# Designing a minibinder for a Vibrio quintilis metal-binding protein

The target is a metal ABC transporter solute-binding protein of the Zn/Mn family from Vibrio quintilis.

Target sequence: MIKADPADADYFRKRGNAYIQKLEKLNVWAKQKFAAIPQSQRKVLTSHDAFGYFGAEYGVKFLSPLGFSTEAQASANDVGELIQQLKSEHIHAYFIENQTDPRLVKQIAAASGAKAGGELYPEALTGKNGDAPTYVDAFTHNVDVMAASMK

Starting binder sequence: SLEEELREYREKVYREGVDEKEFKEFLKSYPVEDALLAMKAFLRAIREDGNFSERTRKAILNAFDKLLEASQ

Co-folded model of the target and the binder:
């Protein structure tokens, strides 16, 4: 049986509480950023759908030509249906992702009238880049860029 | 859904424990934004449910140190 050091347990409890406060504050901030935007305007076009769970939390709908698979080829019918959806839902902005080929999403945006909103950080870039941003920095950037383009 | 995936993984961690490396690998399997939501859910479970061992709590919190403060 491993003995717990009471000072260690108290230290980890305080750290856990500090992280909860930090992430709660971040969550509240992100919700406030999107709350200023009508739900019908919280829609973005990206190269692939890597943000599905984020969308549920903040009420953001992500559309993409490739879905979750970057190896899948979009058919001409799939592309045409996406263009019609972008037009009918008045989607204003598209975003490129740092590690993906943006050419298809740019073509679809041009055909539907969506404008460049900026670049989103791809998943899992934090931690190993010498100057890599923290998860909080990447999250903050993505929220700011998306919300600014939804107006 | 992320909630179902997190519930299943939380139950596994509760039954079996987890070390820091394993927990970091789990979080890195998600996009940054989803990983942050997962971190919040686990922090709440540690605080509210109280069922994780001290070794597992330490492993989870050390993983958060590495992922949230990597620039230190």
């Amino acid at each position: 049986m491993i003995k717990a050091d009471p000072a260690d347990a108290d230290y980890f409890r305080k750290r856990g509480n500090a992280y909860i406060q930090k992430l709660e504050k971040l969550n509240v901030w992100a919700k406030q950023k999107f709350a200023a935007i009508p739900q019908s305007q919280r829609k973005v076009l990206t190269s692939h759908d890597a943000f599905g769970y984020f969308g549920a939390e903040y009420g953001v709908k992500f559309l993409s030509p490739l879905g979750f698979s970057t190896e899948a080829q979009a058919s001409a019918n799939d592309v045409g249906e996406l263009i019609q959806q972008l037009k009918s839902e008045h989607i204003h902005a598209y975003f490129i992702e740092n590690q993906t080929d943006p050419r298809l999403v740019k073509q679809i945006a041009a055909a539907s009238g969506a404008k460049a909103g900026g670049e989103l950080y791809p998943e899992a870039l934090t931690g190993k880049n010498g100057d890599a941003p923290t998860y909080v920095d990447a999250f903050t950037h993505n929220v700011d860029v998306m919300a600014a383009s939804m107006k | 859904s992320l909630e179902e995936e997190l519930r299943e993984y939380r139950e596994k961690v509760y039954r079996e424990g987890v070390d820091e490396k394993e927990f970091k690998e789990f979080l890195k399997s998600y996009p940054v934004e989803d990983a942050l939501l997962a971190m919040k859910a686990f922090l709440r479970a540690i605080r509210e449910d109280g069922n994780f061992s001290e070794r597992t709590r330490k492993a989870i919190l050390n993983a958060f140190d590495k992922l949230l403060e990597a620039s230190q």

All structures and effects described here come from computer predictions of the complex and its interface, not from measurements.

## Opposite ends of helix 4

Problem: The starting binder is the first parent, meaning the best design so far. What does the swap p.Leu68Lys do in its helix 4?

Solution: The modelled interface deteriorates sharply. The parent's Leu68 rests against target Tyr19, whereas the lysine variant cannot be placed reliably. A flexible, charged side chain is probably a poor replacement for leucine against an aromatic ring.

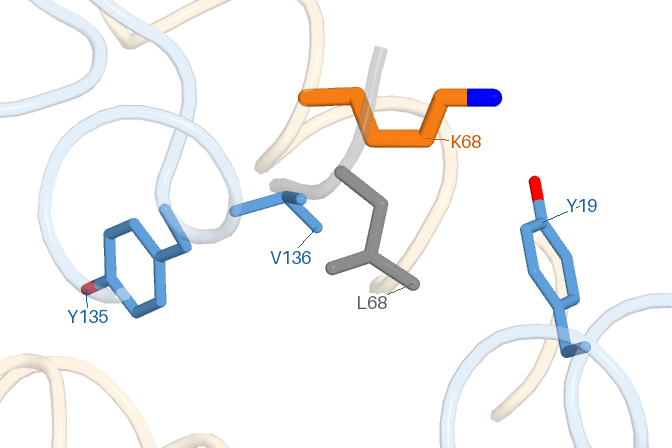
The p.Leu68Lys variant is laid onto the parent's pose near Tyr19, Tyr135 and Val136, with the old side chain gray, the new one orange and target residues blue. Throughout, dashed lines are the polar contacts of just the one model drawn; the text follows the consensus of the predictions, so the two can differ.

Problem: How does p.Glu54Asp fare at the other end of this helix?

Solution: It is predicted to be tolerated, without displacing the parent. Binder Glu54 only grazes target Ala4 and Ala9, and the shorter aspartate grazes just Ala4. The charge is preserved and little contact is at stake.

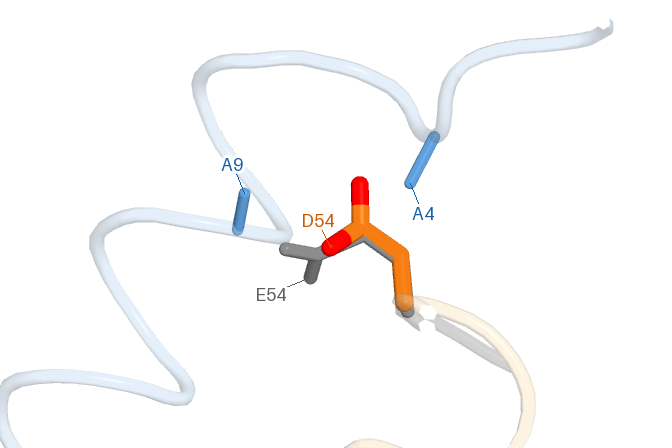
The p.Glu54Asp swap is shown with target Ala4 and Ala9.

## Helices 3 and 1

Problem: What follows from p.Val32Met, at the start of helix 3?

Solution: This swap is predicted to weaken binding. Binder Val32 nestles against target Tyr135 and Ala138, but methionine leaves the docking uncertain. Both residues are hydrophobic, so the difficulty may be shape: a long side chain replaces a compact one.

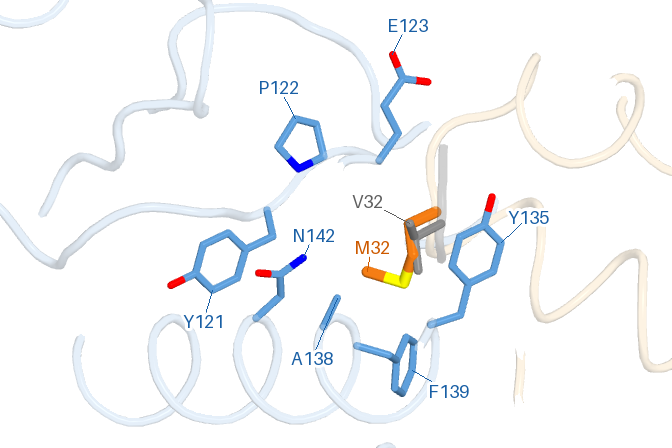
Target residues around p.Val32Met include Tyr135, Ala138 and Phe139.

Problem: What is the effect of p.Leu36Ser, a turn further along?

Solution: It is predicted to be highly damaging. Binder Leu36 lies against target Tyr135 and Phe139, and the serine variant has no dependable pose. Small, polar serine presumably cannot supply the hydrophobic surface that suits these rings.

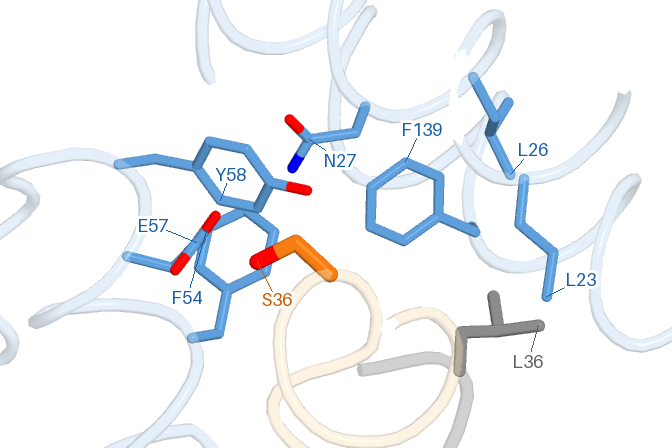
Overlaid on the parent's pose, p.Leu36Ser appears with target residues including Leu23, Phe54 and Phe139.

Problem: Does p.Glu5Met in helix 1 make a difference?

Solution: The modelled interface is about as good as before, so the parent stays. Binder Glu5 brushes target Tyr53, while methionine makes no lasting contact. Elsewhere, binder Leu37 meets target Tyr53, and binder Asp65 and Glu69 add contacts with target Tyr19, without a net benefit.

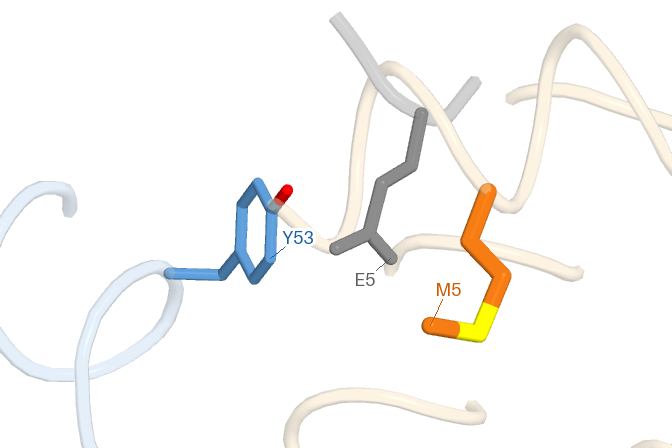
The p.Glu5Met swap is drawn beside target Tyr53.

Problem: Back in helix 3, what comes of p.Ala35Asp?

Solution: The swap is predicted to impair binding severely. The methyl group of binder Ala35 sits against target Tyr135, and with aspartate no convincing complex emerges. A larger, charged group probably crowds the ring and loses favorable contact with water.

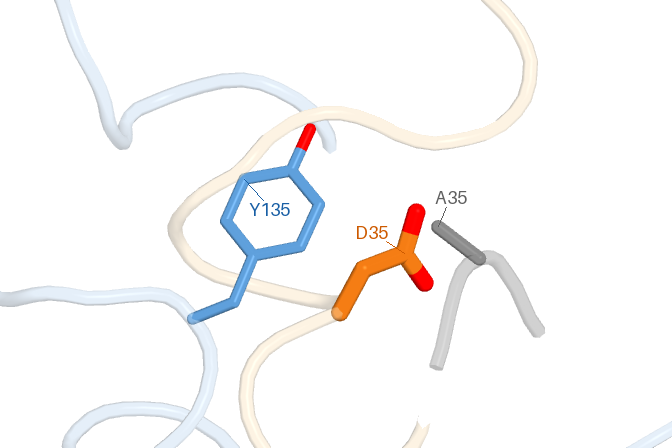
Target Tyr135 is shown with p.Ala35Asp, laid onto the parent's pose.

Problem: How does the interface respond to p.Leu43Arg, later in helix 3?

Solution: In the model it deteriorates greatly. Binder Leu43 fits against Gly16, Tyr19 and Ile20 on a target helix, whereas the arginine variant has no reliable placement. This largely nonpolar patch seems ill suited to a long, charged side chain.

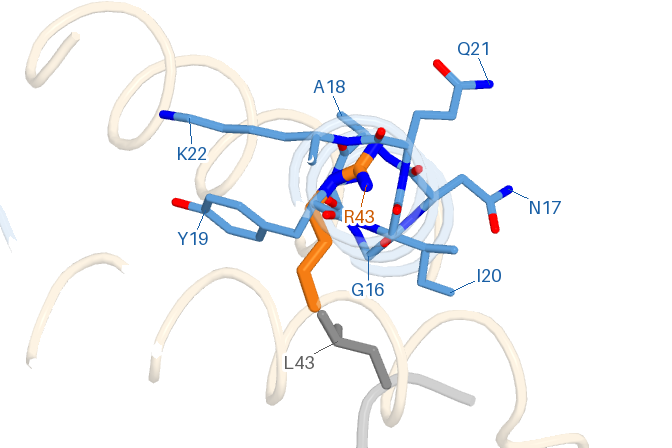
The p.Leu43Arg variant is overlaid on the parent's pose beside target residues including Gly16, Tyr19 and Ile20.

Problem: What happens with p.Leu36Phe?

Solution: It is predicted to be damaging, though less so than serine. Leucine's fit against target Tyr135 and Phe139 gives way to an uncertain pose. Together, the two variants suggest that binder position 36 needs both hydrophobicity and something close to leucine's size and shape.

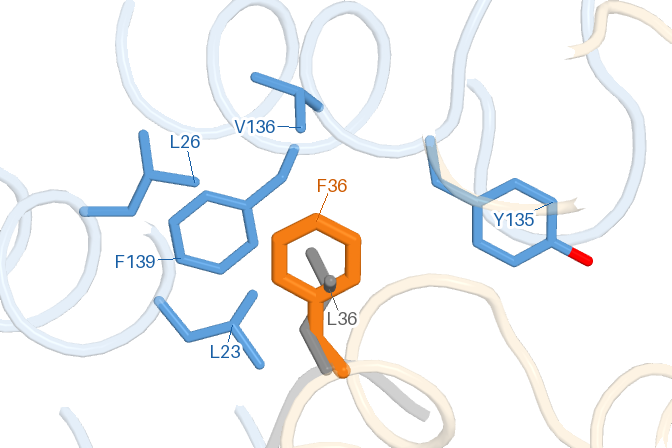
The p.Leu36Phe swap is shown among target Leu23, Leu26, Tyr135, Val136 and Phe139.

## The loops and adjoining helices

Problem: What does p.Ser29Leu + p.Pro31Val + p.Glu69Asp do across helix 2 and two loops?

Solution: The combination is predicted to weaken binding greatly. In the parent, Ser29 has no steady partner, Pro31 rests on target Ala50, and Glu69 skims target Tyr19. The variant cannot be docked with confidence. Losing proline's rigidity might disturb the entry to helix 3, but no single swap can be blamed.

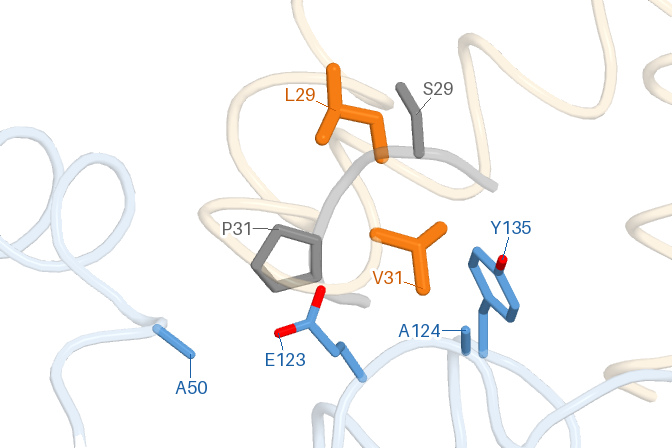
The p.Pro31Val and p.Ser29Leu swaps are laid onto the parent's pose near target Ala50, Glu123, Ala124 and Tyr135.

Problem: How does p.Leu61Arg + p.Asn62Asp + p.Ala70Lys fare in helix 4 and the loop after it?

Solution: The modelled interface deteriorates badly, leaving no trustworthy pose. Binder Leu61 contacts target Phe12 and Tyr19 and makes a backbone hydrogen bond to target Arg15. Binder Asn62 only brushes target Phe12 and Arg15, as binder Ala70 does target Thr134. A charge replacing leucine among aromatic rings is a plausible cause, though it is not tested alone.

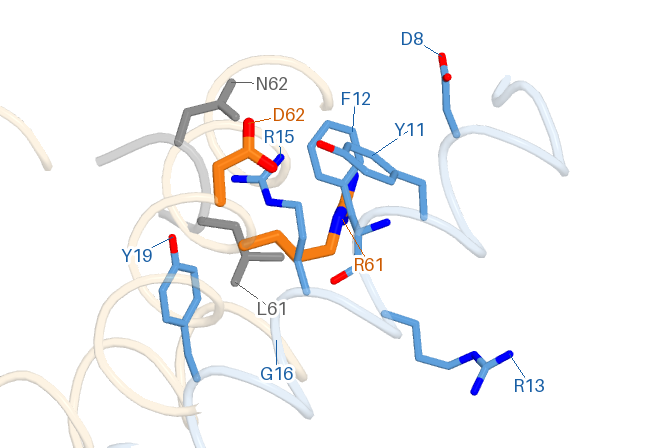
Overlaid on the parent's pose, p.Leu61Arg and p.Asn62Asp appear with target residues including Phe12, Arg15 and Tyr19.

Problem: What is the result of p.Asp65Ile in helix 4?

Solution: It is predicted to impair binding. Binder Asp65 forms a salt bridge with target Arg15 and a hydrogen bond with target Tyr19. Isoleucine's side chain can make neither, and the pose becomes doubtful. It apparently offers too little packing in exchange.

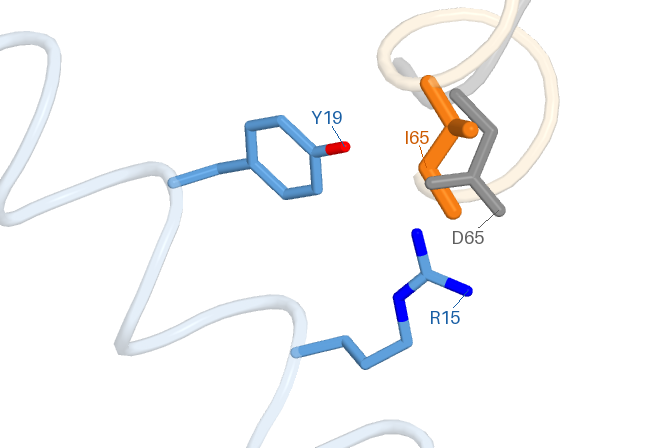
The p.Asp65Ile swap is drawn with target Arg15 and Tyr19.

Problem: What about p.Leu27Lys + p.Lys40Arg + p.Leu43Phe in helices 2 and 3?

Solution: This set is predicted to be very damaging. In the parent, Leu27 grazes target Tyr135, Lys40 grazes target Leu23 and Asn27, and Leu43 sits against target Gly16, Tyr19 and Ile20. The variant has no clear placement. Phenylalanine, like arginine, may be too large at binder position 43, but the other swaps could contribute.

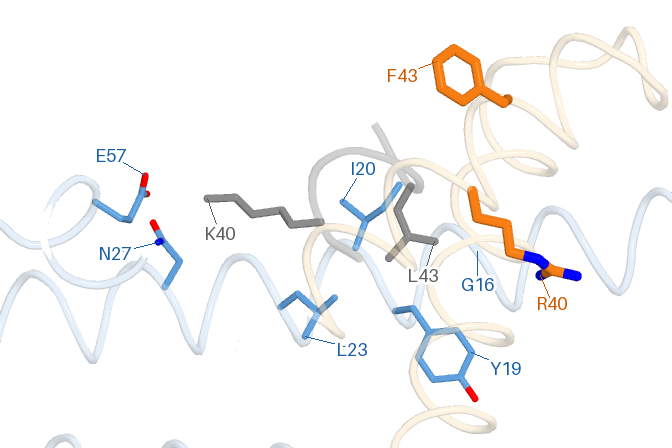
The p.Leu43Phe and p.Lys40Arg swaps are laid onto the parent's pose near target residues including Tyr19, Ile20 and Leu23.

## The first turn of helix 3

Problem: How does p.Ala35Gly compare with the parent?

Solution: It is predicted to be tolerated, and the parent is kept. Glycine gives up alanine's contact with target Tyr135. Binder Leu37 and Lys40 gain target Tyr53 and Leu23 respectively, while binder Pro31 and Leu43 lose target Ala50 and Gly16. Given the aspartate result, avoiding bulk or charge seems to matter more here than keeping the methyl group.

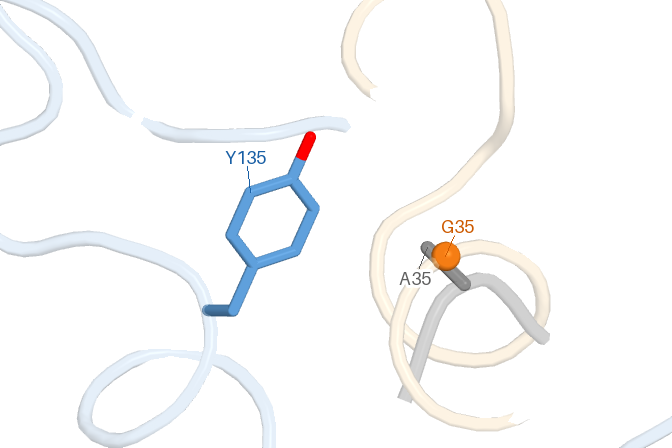
The p.Ala35Gly swap is shown next to target Tyr135.

Problem: What does p.Glu33Ala do?

Solution: The modelled interface improves, and this variant becomes the parent. Binder Glu33 lies against target Phe51, Phe54 and Phe139 and hydrogen-bonds to target Asn142. Alanine keeps only Phe54, but binder Pro31, Val32 and Leu37 now reach target Phe51, Glu123 and Tyr53 respectively. Burying a carboxylate among phenylalanines probably costs more than its hydrogen bond repays, and the smaller residue may let its neighbors settle closer.

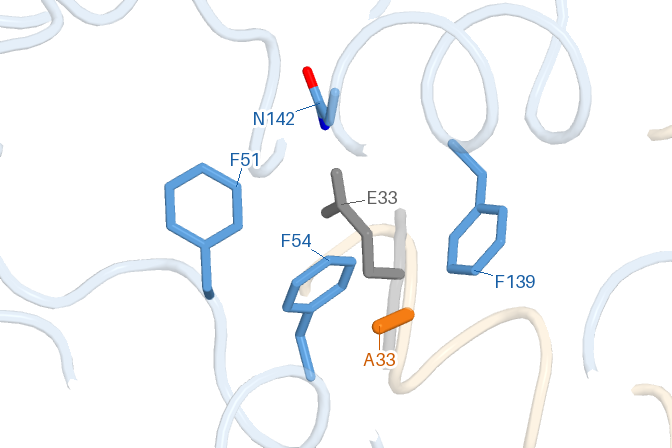
The p.Glu33Ala swap is shown with target Phe51, Phe54, Phe139 and Asn142.

## The target-facing side of helix 4

Problem: With Ala33 in the parent, what comes of p.Glu54Lys?

Solution: The swap is predicted to strengthen binding, and it is carried forward. In this parent, Glu54 just touches target Phe12. Lysine lies against target Phe12 and Asp8 and forms a salt bridge with the latter. Binder Arg57 also gains target Phe12, while binder Leu43 loses target Gly16. Since aspartate changed little earlier, the benefit plausibly comes from a positive charge with enough reach to meet the acid.

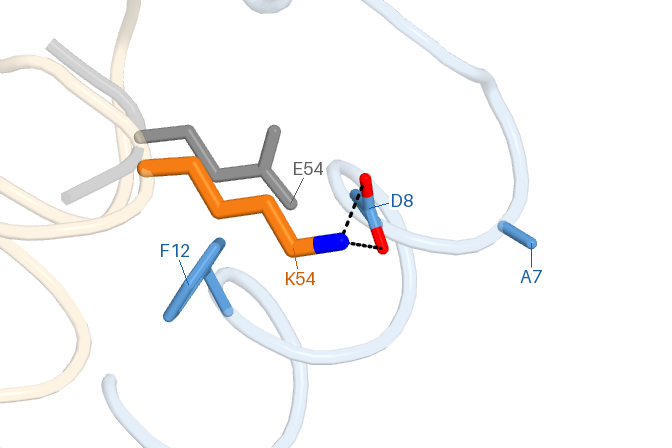
The p.Glu54Lys swap is drawn with target Ala7, Asp8 and Phe12.

Problem: How does p.Lys58Leu + p.Phe64Leu + p.Asp65Phe fare on this new parent?

Solution: Together they are predicted to be advantageous, giving the next parent. Binder Leu58 packs against target Phe12, which lysine had come to touch only lightly. Binder Leu64 gives up phenylalanine's contact with target Tyr19. Binder Phe65 trades aspartate's polar bonds for packing across target Phe12, Arg15, Gly16 and Tyr19, and binder Glu69 takes over the salt bridge to Arg15.

Elsewhere, binder Glu5 and Ala33 gain target Tyr53 and Phe139 respectively, while binder Arg57 and Leu61 lose packing on target Phe12 and Arg15. A broad ring at position 65 may cover surface that isoleucine could not, but the credit cannot be divided among the swaps.

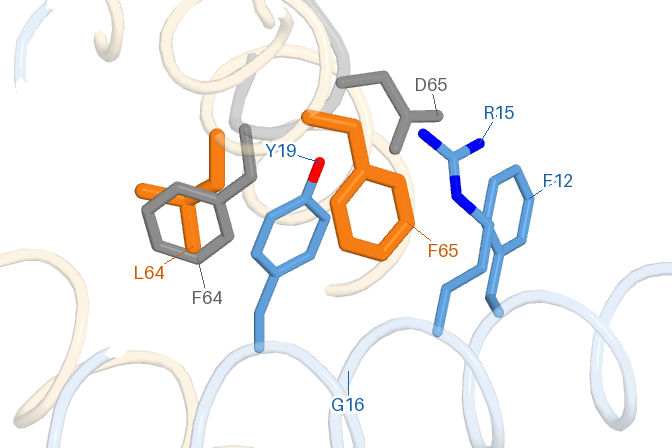
The p.Asp65Phe and p.Phe64Leu swaps appear with target Phe12, Arg15, Gly16 and Tyr19, with the old binder laid onto the new pose.

Problem: What follows from p.Leu64Ile in that parent?

Solution: It is predicted to weaken binding, so Leu64 stays. Neither residue holds a steady target contact, so direct contacts do not explain the result. Binder Glu5, Leu36 and Phe65 lose target Tyr53, Val136 and Phe12 respectively. Meanwhile, binder Arg47 gains a hydrogen bond to target Asn17, and binder Lys54 recovers its lapsed salt bridge with target Asp8. Isoleucine branches close to the backbone and may shift how the binder's helices pack.

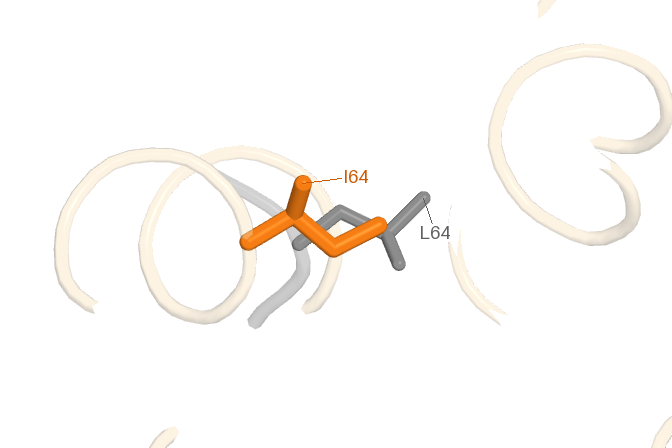
The p.Leu64Ile swap is shown with no target residue close enough to be drawn.

## The interface as a whole

The best design is p.Glu33Ala + p.Glu54Lys + p.Lys58Leu + p.Phe64Leu + p.Asp65Phe. Its interface is confidently modelled, and it is predicted to bind far better than the starting design.

Final binder sequence: SLEEELREYREKVYREGVDEKEFKEFLKSYPVADALLAMKAFLRAIREDGNFSKRTRLAILNALFKLLEASQ

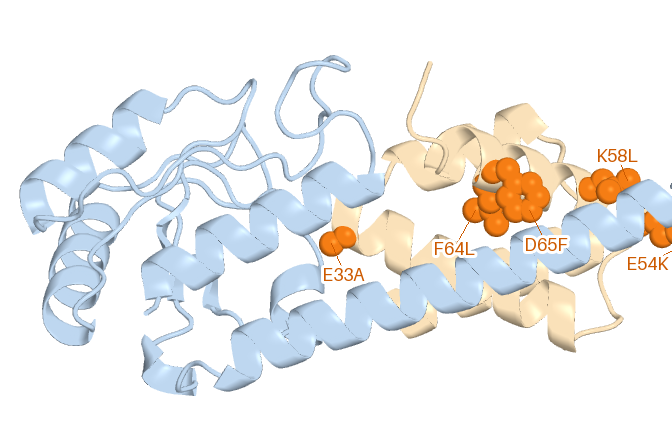
The whole final complex shows the target in pale blue, the binder in pale orange and side chains that differ from the start as orange spheres.

The predictions favor closely fitted hydrophobic residues on two target surfaces. Against target Phe54, Tyr135, Ala138 and Phe139, they favor compact Val32, small uncharged residues at binder positions 33 and 35, and leucine at 36. Along the target helix bearing Phe12, Gly16, Tyr19 and Ile20, they favor binder Leu43 and Leu68, with Leu58, Leu61 and Phe65 supported only by combined swaps. Behind that surface, leucine is preferred to isoleucine at binder position 64.

Charges appear most useful at the edges, near an opposite charge. Binder Lys54 is favored near target Asp8, although that salt bridge does not persist in the final model. In that model, binder Lys40 and Arg44 pair with target Glu24, and binder Glu69 with target Arg15.

The predictions argue against charges within the hydrophobic patches, against enlarging binder Val32 or moving away from leucine at 36, and against removing a polar contact without supplying good packing or another partner in its place.